The target is a putative Se/S carrier protein-like domain-containing protein from Eubacterium.

Target sequence: MRDSDYGIIAFENTHSAMTAERVLTGLLDFILMPTPREIAAGCGIAMRLSLEAVPEALAQLDTAGFDSSLRQAYRIITDDGAPRAEALPG

The starting design is an 88-residue minibinder: DDELFELADKFIRFLNEAENREDFPENYDEFEDRARELMEEILDLAEELEEELEDDEEDEDELYFIRRVVTRARIFLQYFKDRFLELQ

Predicted structure:
Amino acid sequence: MRDSDYGIIAFENTHSAMTAERVLTGLLDFILMPTPREIAAGCGIAMRLSLEAVPEALAQLDTAGFDSSLRQAYRIITDDGAPRAEALPG
Amino acid sequence: DDELFELADKFIRFLNEAENREDFPENYDEFEDRARELMEEILDLAEELEEELEDDEEDEDELYFIRRVVTRARIFLQYFKDRFLELQ
């Protein structure tokens, strides 16, 4: 079990990342950070949040009318120090 | 404003790709010089846009986005500077 696993939502551009920040601020705990190197796509801005909060974050974005083609969720797995990214459904 | 977001996209992509260079982390001086140039462009444009909003009409949403872009750019720049120091 990895206590350092976390969720990442990657965005296609800065505007979509800031829009998502605006929607989720006050609803969920998150930070914006550089996209982890394990994720090869996107503009370089990602949202880090607890892994279990990812489904609610995506649901809130969908409810706000956020274009789902502008974001992709990932699980970051930090087993023995070499992080890996797995795409999450949604 | 589209122009500010486009500058921010360029800056953040530049920061994220710094680790992919063959001369990383020895390229710190070159990285820092270019990062400073891009950050100054962002700051200049953000200042101009904020002044326009104060003059004509106040739009709390637009001011929010301008300030968040600047804040993110500063934090990301510091993050990558710290990574250079860690790996040297």

The target's site combines helix residues such as T14, M18, E21 and R22, strand residues L32, M33, P34 and I45, and loop residues such as R37 and G44. The binder meets it with helices 1 and 3. Every structure and effect on binding described here comes from computation, not experiment. Each step makes one change to the running best, initially the starting design.

Step 1. Compare the R68A variant with the running best: which is predicted to bind more tightly?

Result: Neither; they look equivalent. On binder helix 3, R68 forms a salt bridge with target E21, whereas alanine only grazes target M18. Binder R72 takes over the bridge, which may offset the loss. The change is set aside.

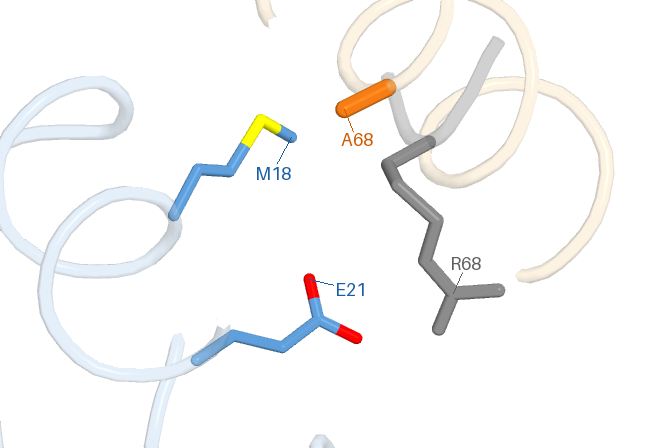
R68A beside target M18 and E21, with the old side chain gray, the new one orange and target residues blue. The close-ups each come from a single predicted structure, whose polar contacts are dashed; the text follows the consensus of the predictions, so the two can differ.

Step 2. Should I expect F65M to boost binding?

Result: Yes, a boost is predicted. On helix 3, phenylalanine lies against target M18, T19 and R22; methionine keeps M18 and T19 but trades R22 for H15. Binder R72 also gains a salt bridge with target E21. A flexible hydrophobic chain may fit here better than a rigid ring. F65M is carried forward.

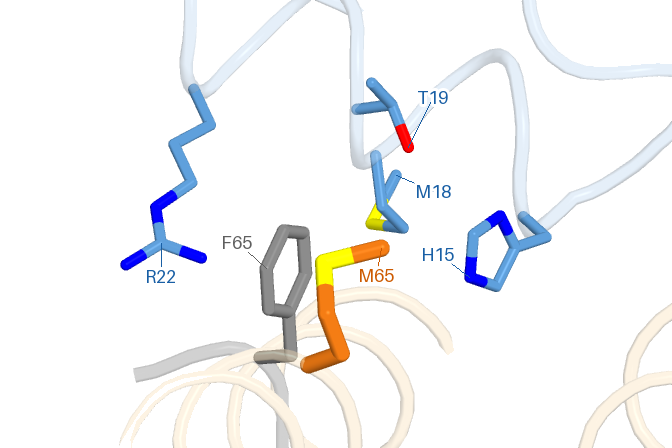
F65M with target H15, M18, T19 and R22.

Step 3. Is it true that D61N would leave predicted binding unaffected?

Result: No, it would drop. On helix 3, D61 forms a salt bridge with target R22. Asparagine still touches and hydrogen-bonds to R22 but has no charge, the likely cost. Binder F80 also loses target P34. D61 stays.

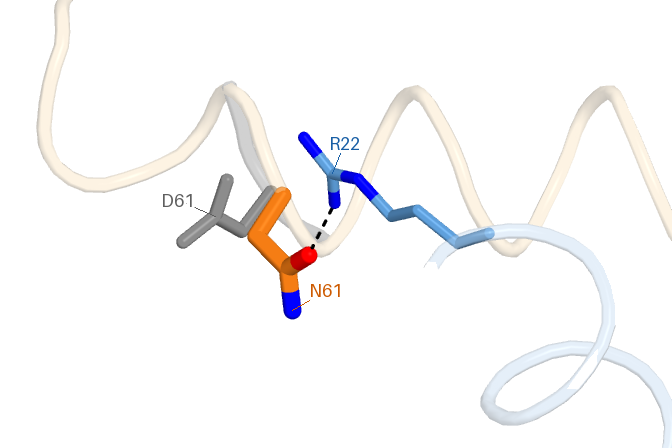
D61N beside target R22.

Step 4. Rank E19D against the running best: which is expected to bind more strongly?

Result: Neither; they look alike. On helix 1, E19 only brushes target R37. The shorter aspartate forms a salt bridge with it, and binder N20 settles against R37 too. Exposed charge pairs often gain little over contact with water, which may apply here. E19 stays.

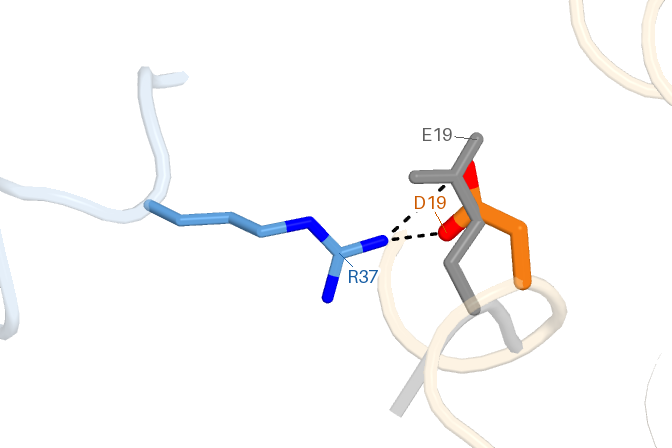
E19D beside target R37.

Step 5. Tell me whether Y64Q leaves predicted binding better or worse than the running best.

Result: Much worse. The tyrosine on helix 3 rests against target R22, while glutamine makes no lasting contact. Binder D61 also loses its bridge to R22, and binder F80 leaves target P34. The ring may help position the arginine. Y64 stays.

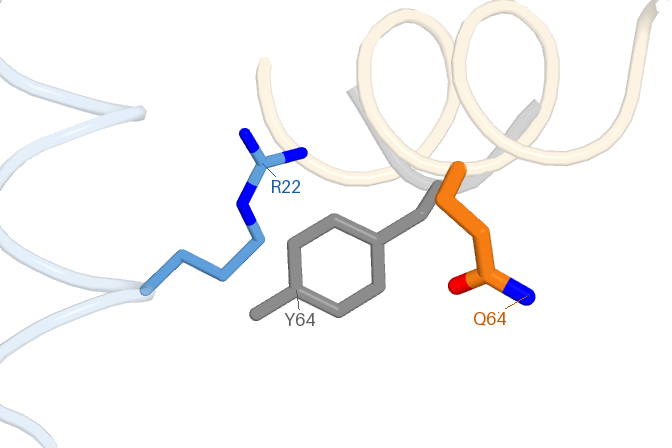
Y64Q beside target R22.

Step 6. Could you let me know whether F80L is likely to hurt the interaction?

Result: Yes, it is predicted to hurt. F80, late in helix 3, leans on target P34, and leucine fails to hold that contact. Aromatic faces pair well with proline rings, which a smaller aliphatic side chain probably cannot match here. F80 stays.

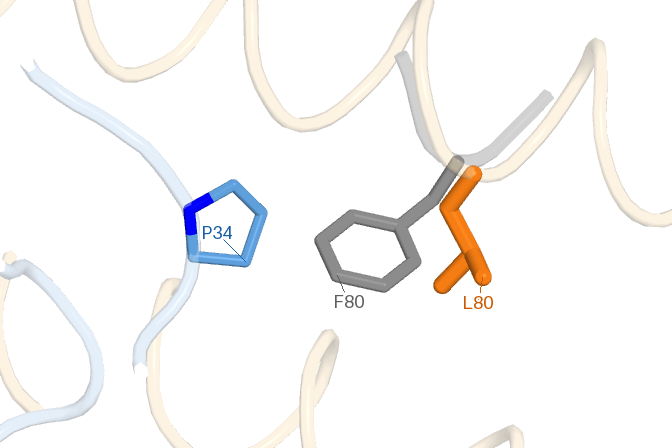
F80L beside target P34.

Step 7. Compare the R68F variant with the running best: which is predicted to bind more tightly?

Result: The R68F variant, by a wide margin. Arginine's salt bridge with target E21 gives way to a ring nestled among target T14, A17, M18, E21, L32 and I45. Binder F5 and Y64 now reach M18, and Y64 hydrogen-bonds to E21, although binder M65 loses H15 and T19, and R72 loses M18. Since alanine made little difference here, the gain probably comes from filling a largely nonpolar pocket rather than removing the charge. R68F joins F65M in the running best.

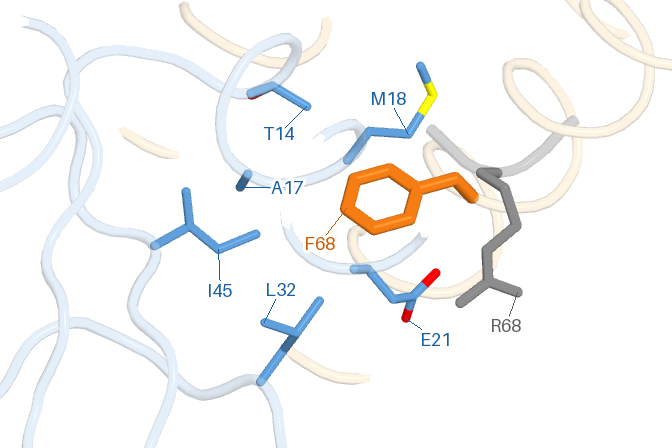
R68F among target T14, A17, M18, E21, L32 and I45.

Step 8. Should I expect D55A to boost binding?

Result: No, expect about the same. Position 55 lies in a binder loop, and neither aspartate nor alanine engages the target there. D55 stays.

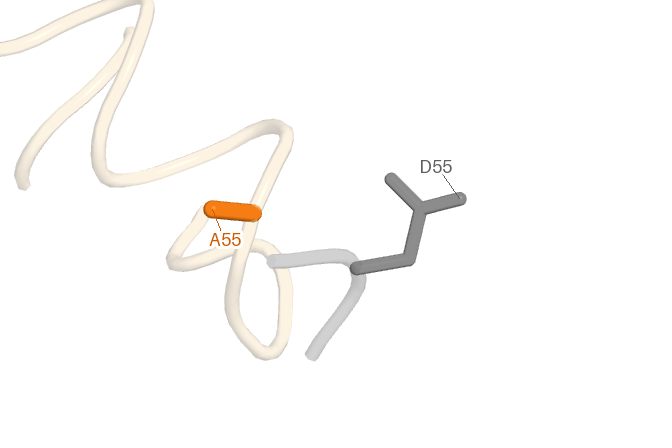
D55A, with the old binder laid onto the new pose and no target residue close enough to draw.

Step 9. Is it true that R72F would leave predicted binding unaffected?

Result: No, it would fall. Both side chains touch target L32 from helix 3, so the ring adds no new partner. Meanwhile binder N16 loses its hydrogen bond to the target G44 backbone, binder E19 slips off target R37, and binder F68 leaves target A17. The ring may disturb the surrounding fit. R72 stays.

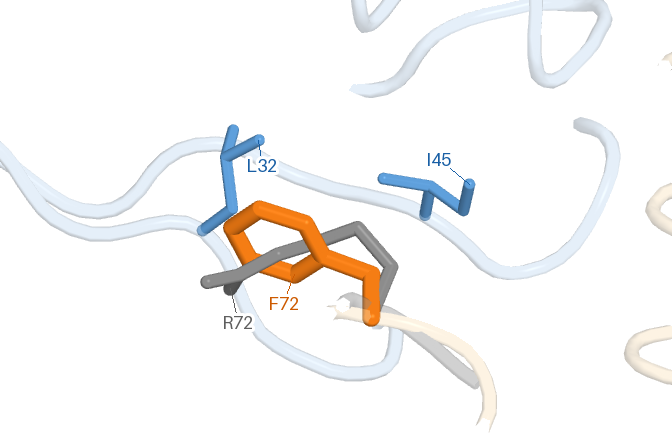
R72F with target L32 and I45.

Step 10. Rank I12T against the running best: which is expected to bind more strongly?

Result: Neither; they come out about level. On helix 1, isoleucine sits against target G44; threonine instead touches I45 and hydrogen-bonds to the C43 backbone. Binder N16 loses its bond to G44 and binder F80 loses target P34, so gains and losses may cancel. I12 stays.

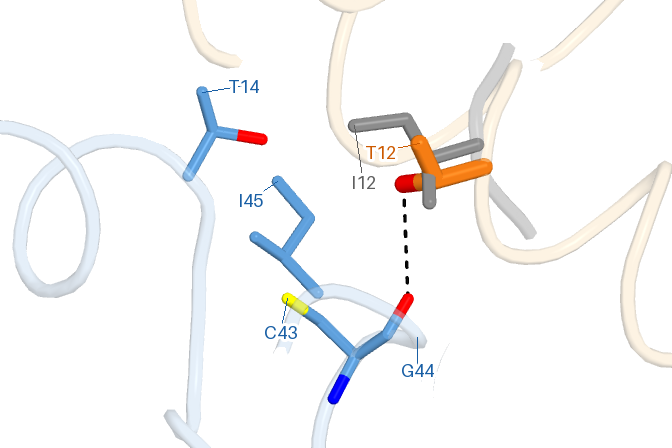
I12T with target T14, C43, G44 and I45.

Step 11. Tell me whether D61W leaves predicted binding better or worse than the running best.

Result: Worse. Tryptophan lies against target M18 and R22 but gives up aspartate's salt bridge with R22. Together with D61N, this suggests that charge matters more here than added surface. D61 stays.

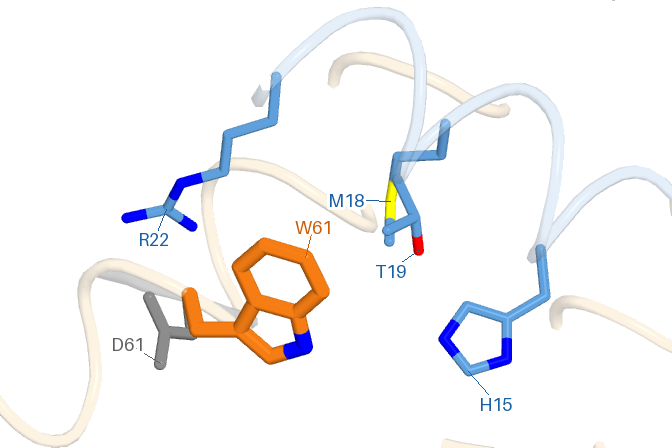
D61W with target H15, M18, T19 and R22.

Step 12. Could you tell me whether Y79Q is likely to hurt the interaction?

Result: Yes, a large decline is predicted. Glutamine, like tyrosine, touches target P34 from helix 3. However, binder F80 loses P34, and binder E19 leaves target R37 as binder R83 moves against it. These shifts do not clearly explain so large a drop, though the ring may cover the proline better. Y79 stays.

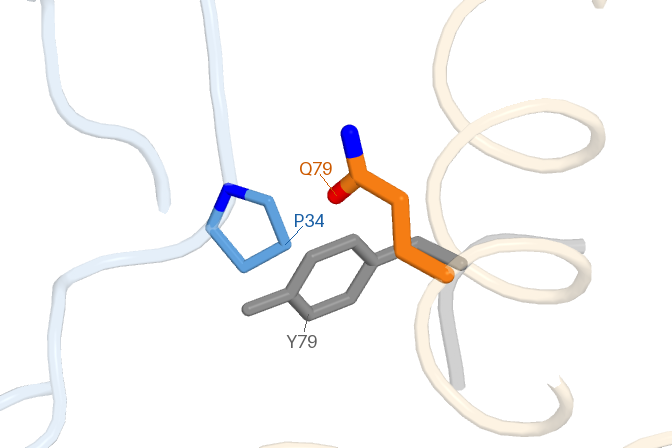
Y79Q beside target P34.

Step 13. Compare the F76I variant with the running best: which is predicted to bind more tightly?

Result: The running best, by far. On helix 3, F76 spans target M33, P34 and I45, while isoleucine keeps only I45. Binder N16 also loses its hydrogen bond to target G44. A short side chain branched near the backbone may be the wrong shape for this patch. F76 stays.

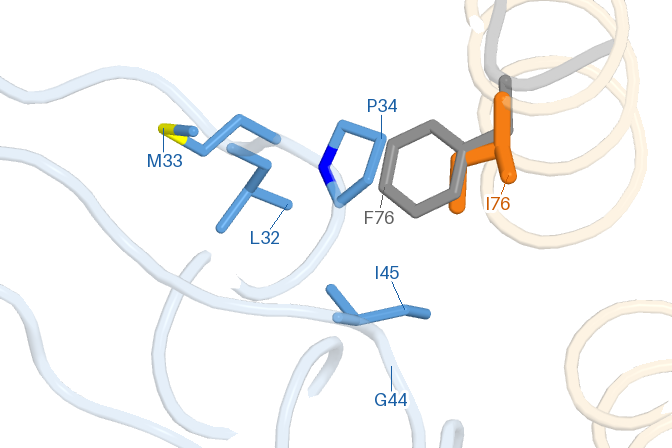
F76I with target L32, M33, P34, G44 and I45.

Step 14. Should I expect M65Y to boost binding?

Result: No, expect a steep decline. Tyrosine keeps methionine's contact with target M18 and adds H15, but the binder shifts position. Binder F76 gains target G44, while binder F5 loses H15 and M18, and A8 loses T14. As with the original phenylalanine, a ring seems an awkward fit. M65 stays.

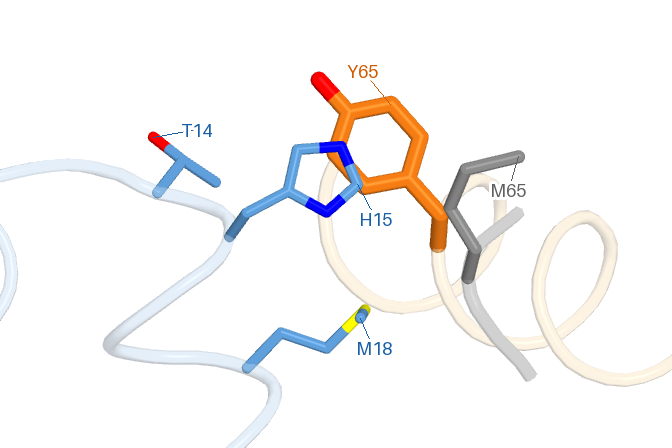
M65Y with target T14, H15 and M18.

Step 15. Is it true that Y64K would leave predicted binding unaffected?

Result: No, it would drop sharply. Tyrosine by now touches target M18 and R22 and hydrogen-bonds to E21; lysine merely skims R22, whose charge it shares. Binder R72 gains a bridge to E21, but binder F68 loses target A17. As with glutamine, the missing ring is the likely cause. Y64 stays.

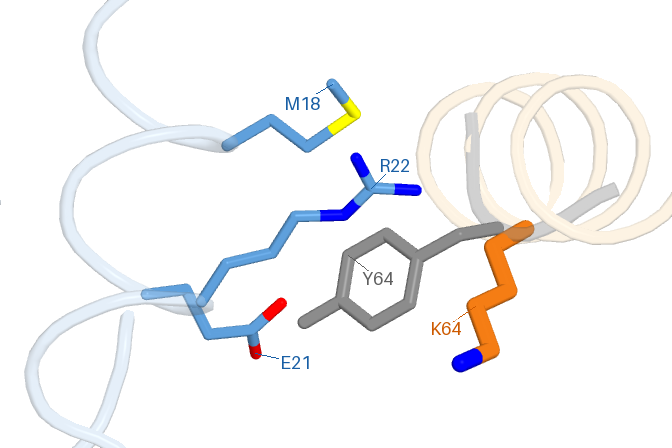
Y64K with target M18, E21 and R22.

Step 16. Rank F76L against the running best: which is expected to bind more strongly?

Result: Neither; they look equivalent. Leucine keeps target P34 but loses M33 and I45. Binder N16 moves its backbone hydrogen bond from target G44 to C43, binder I12 leaves G44, and binder R83 replaces E19 against target R37. Unlike isoleucine, leucine holds the proline, which may explain why it is tolerated. F76 stays.

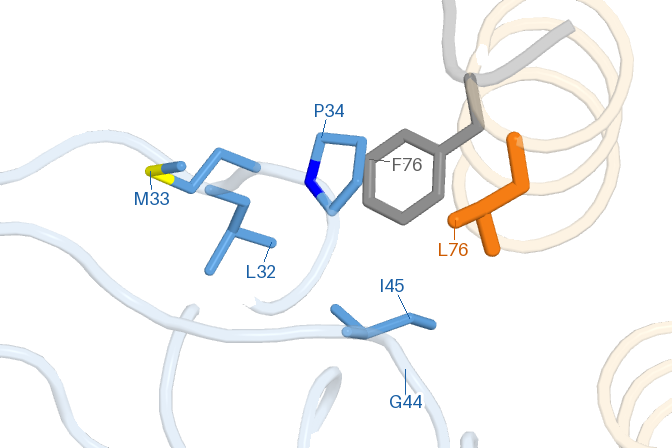
F76L with target L32, M33, P34, G44 and I45.

The best design overall is F65M/R68F, predicted to bind far better than the start, with a confidently modelled interface.

Final sequence: DDELFELADKFIRFLNEAENREDFPENYDEFEDRARELMEEILDLAEELEEELEDDEEDEDELYMIRFVVTRARIFLQYFKDRFLELQ

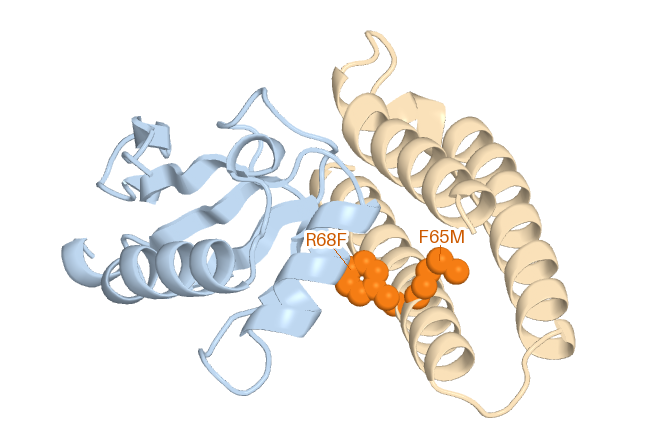
The final complex, with the target pale blue, the binder pale orange and the changed side chains as orange spheres.

The predictions favor a binder whose helix 3 fills the pocket beside target A17, M18, L32 and I45 with phenylalanine at 68, and places flexible methionine at 65 against M18. They favor tyrosine at 64 and a negative charge at 61, both facing target R22. Around target P34, they prefer aromatic rings at 79 and 80, and phenylalanine or leucine at 76.

On helix 1, binder F5, A8 and D9 hold the region around target T14, though none of them is varied. The changes tried at binder positions 12, 19 and 55 make little predicted difference.

The changes to avoid, according to the predictions, are rings at 65 or 72, neutral residues at 61, glutamine or lysine at 64, isoleucine at 76, glutamine at 79 and leucine at 80.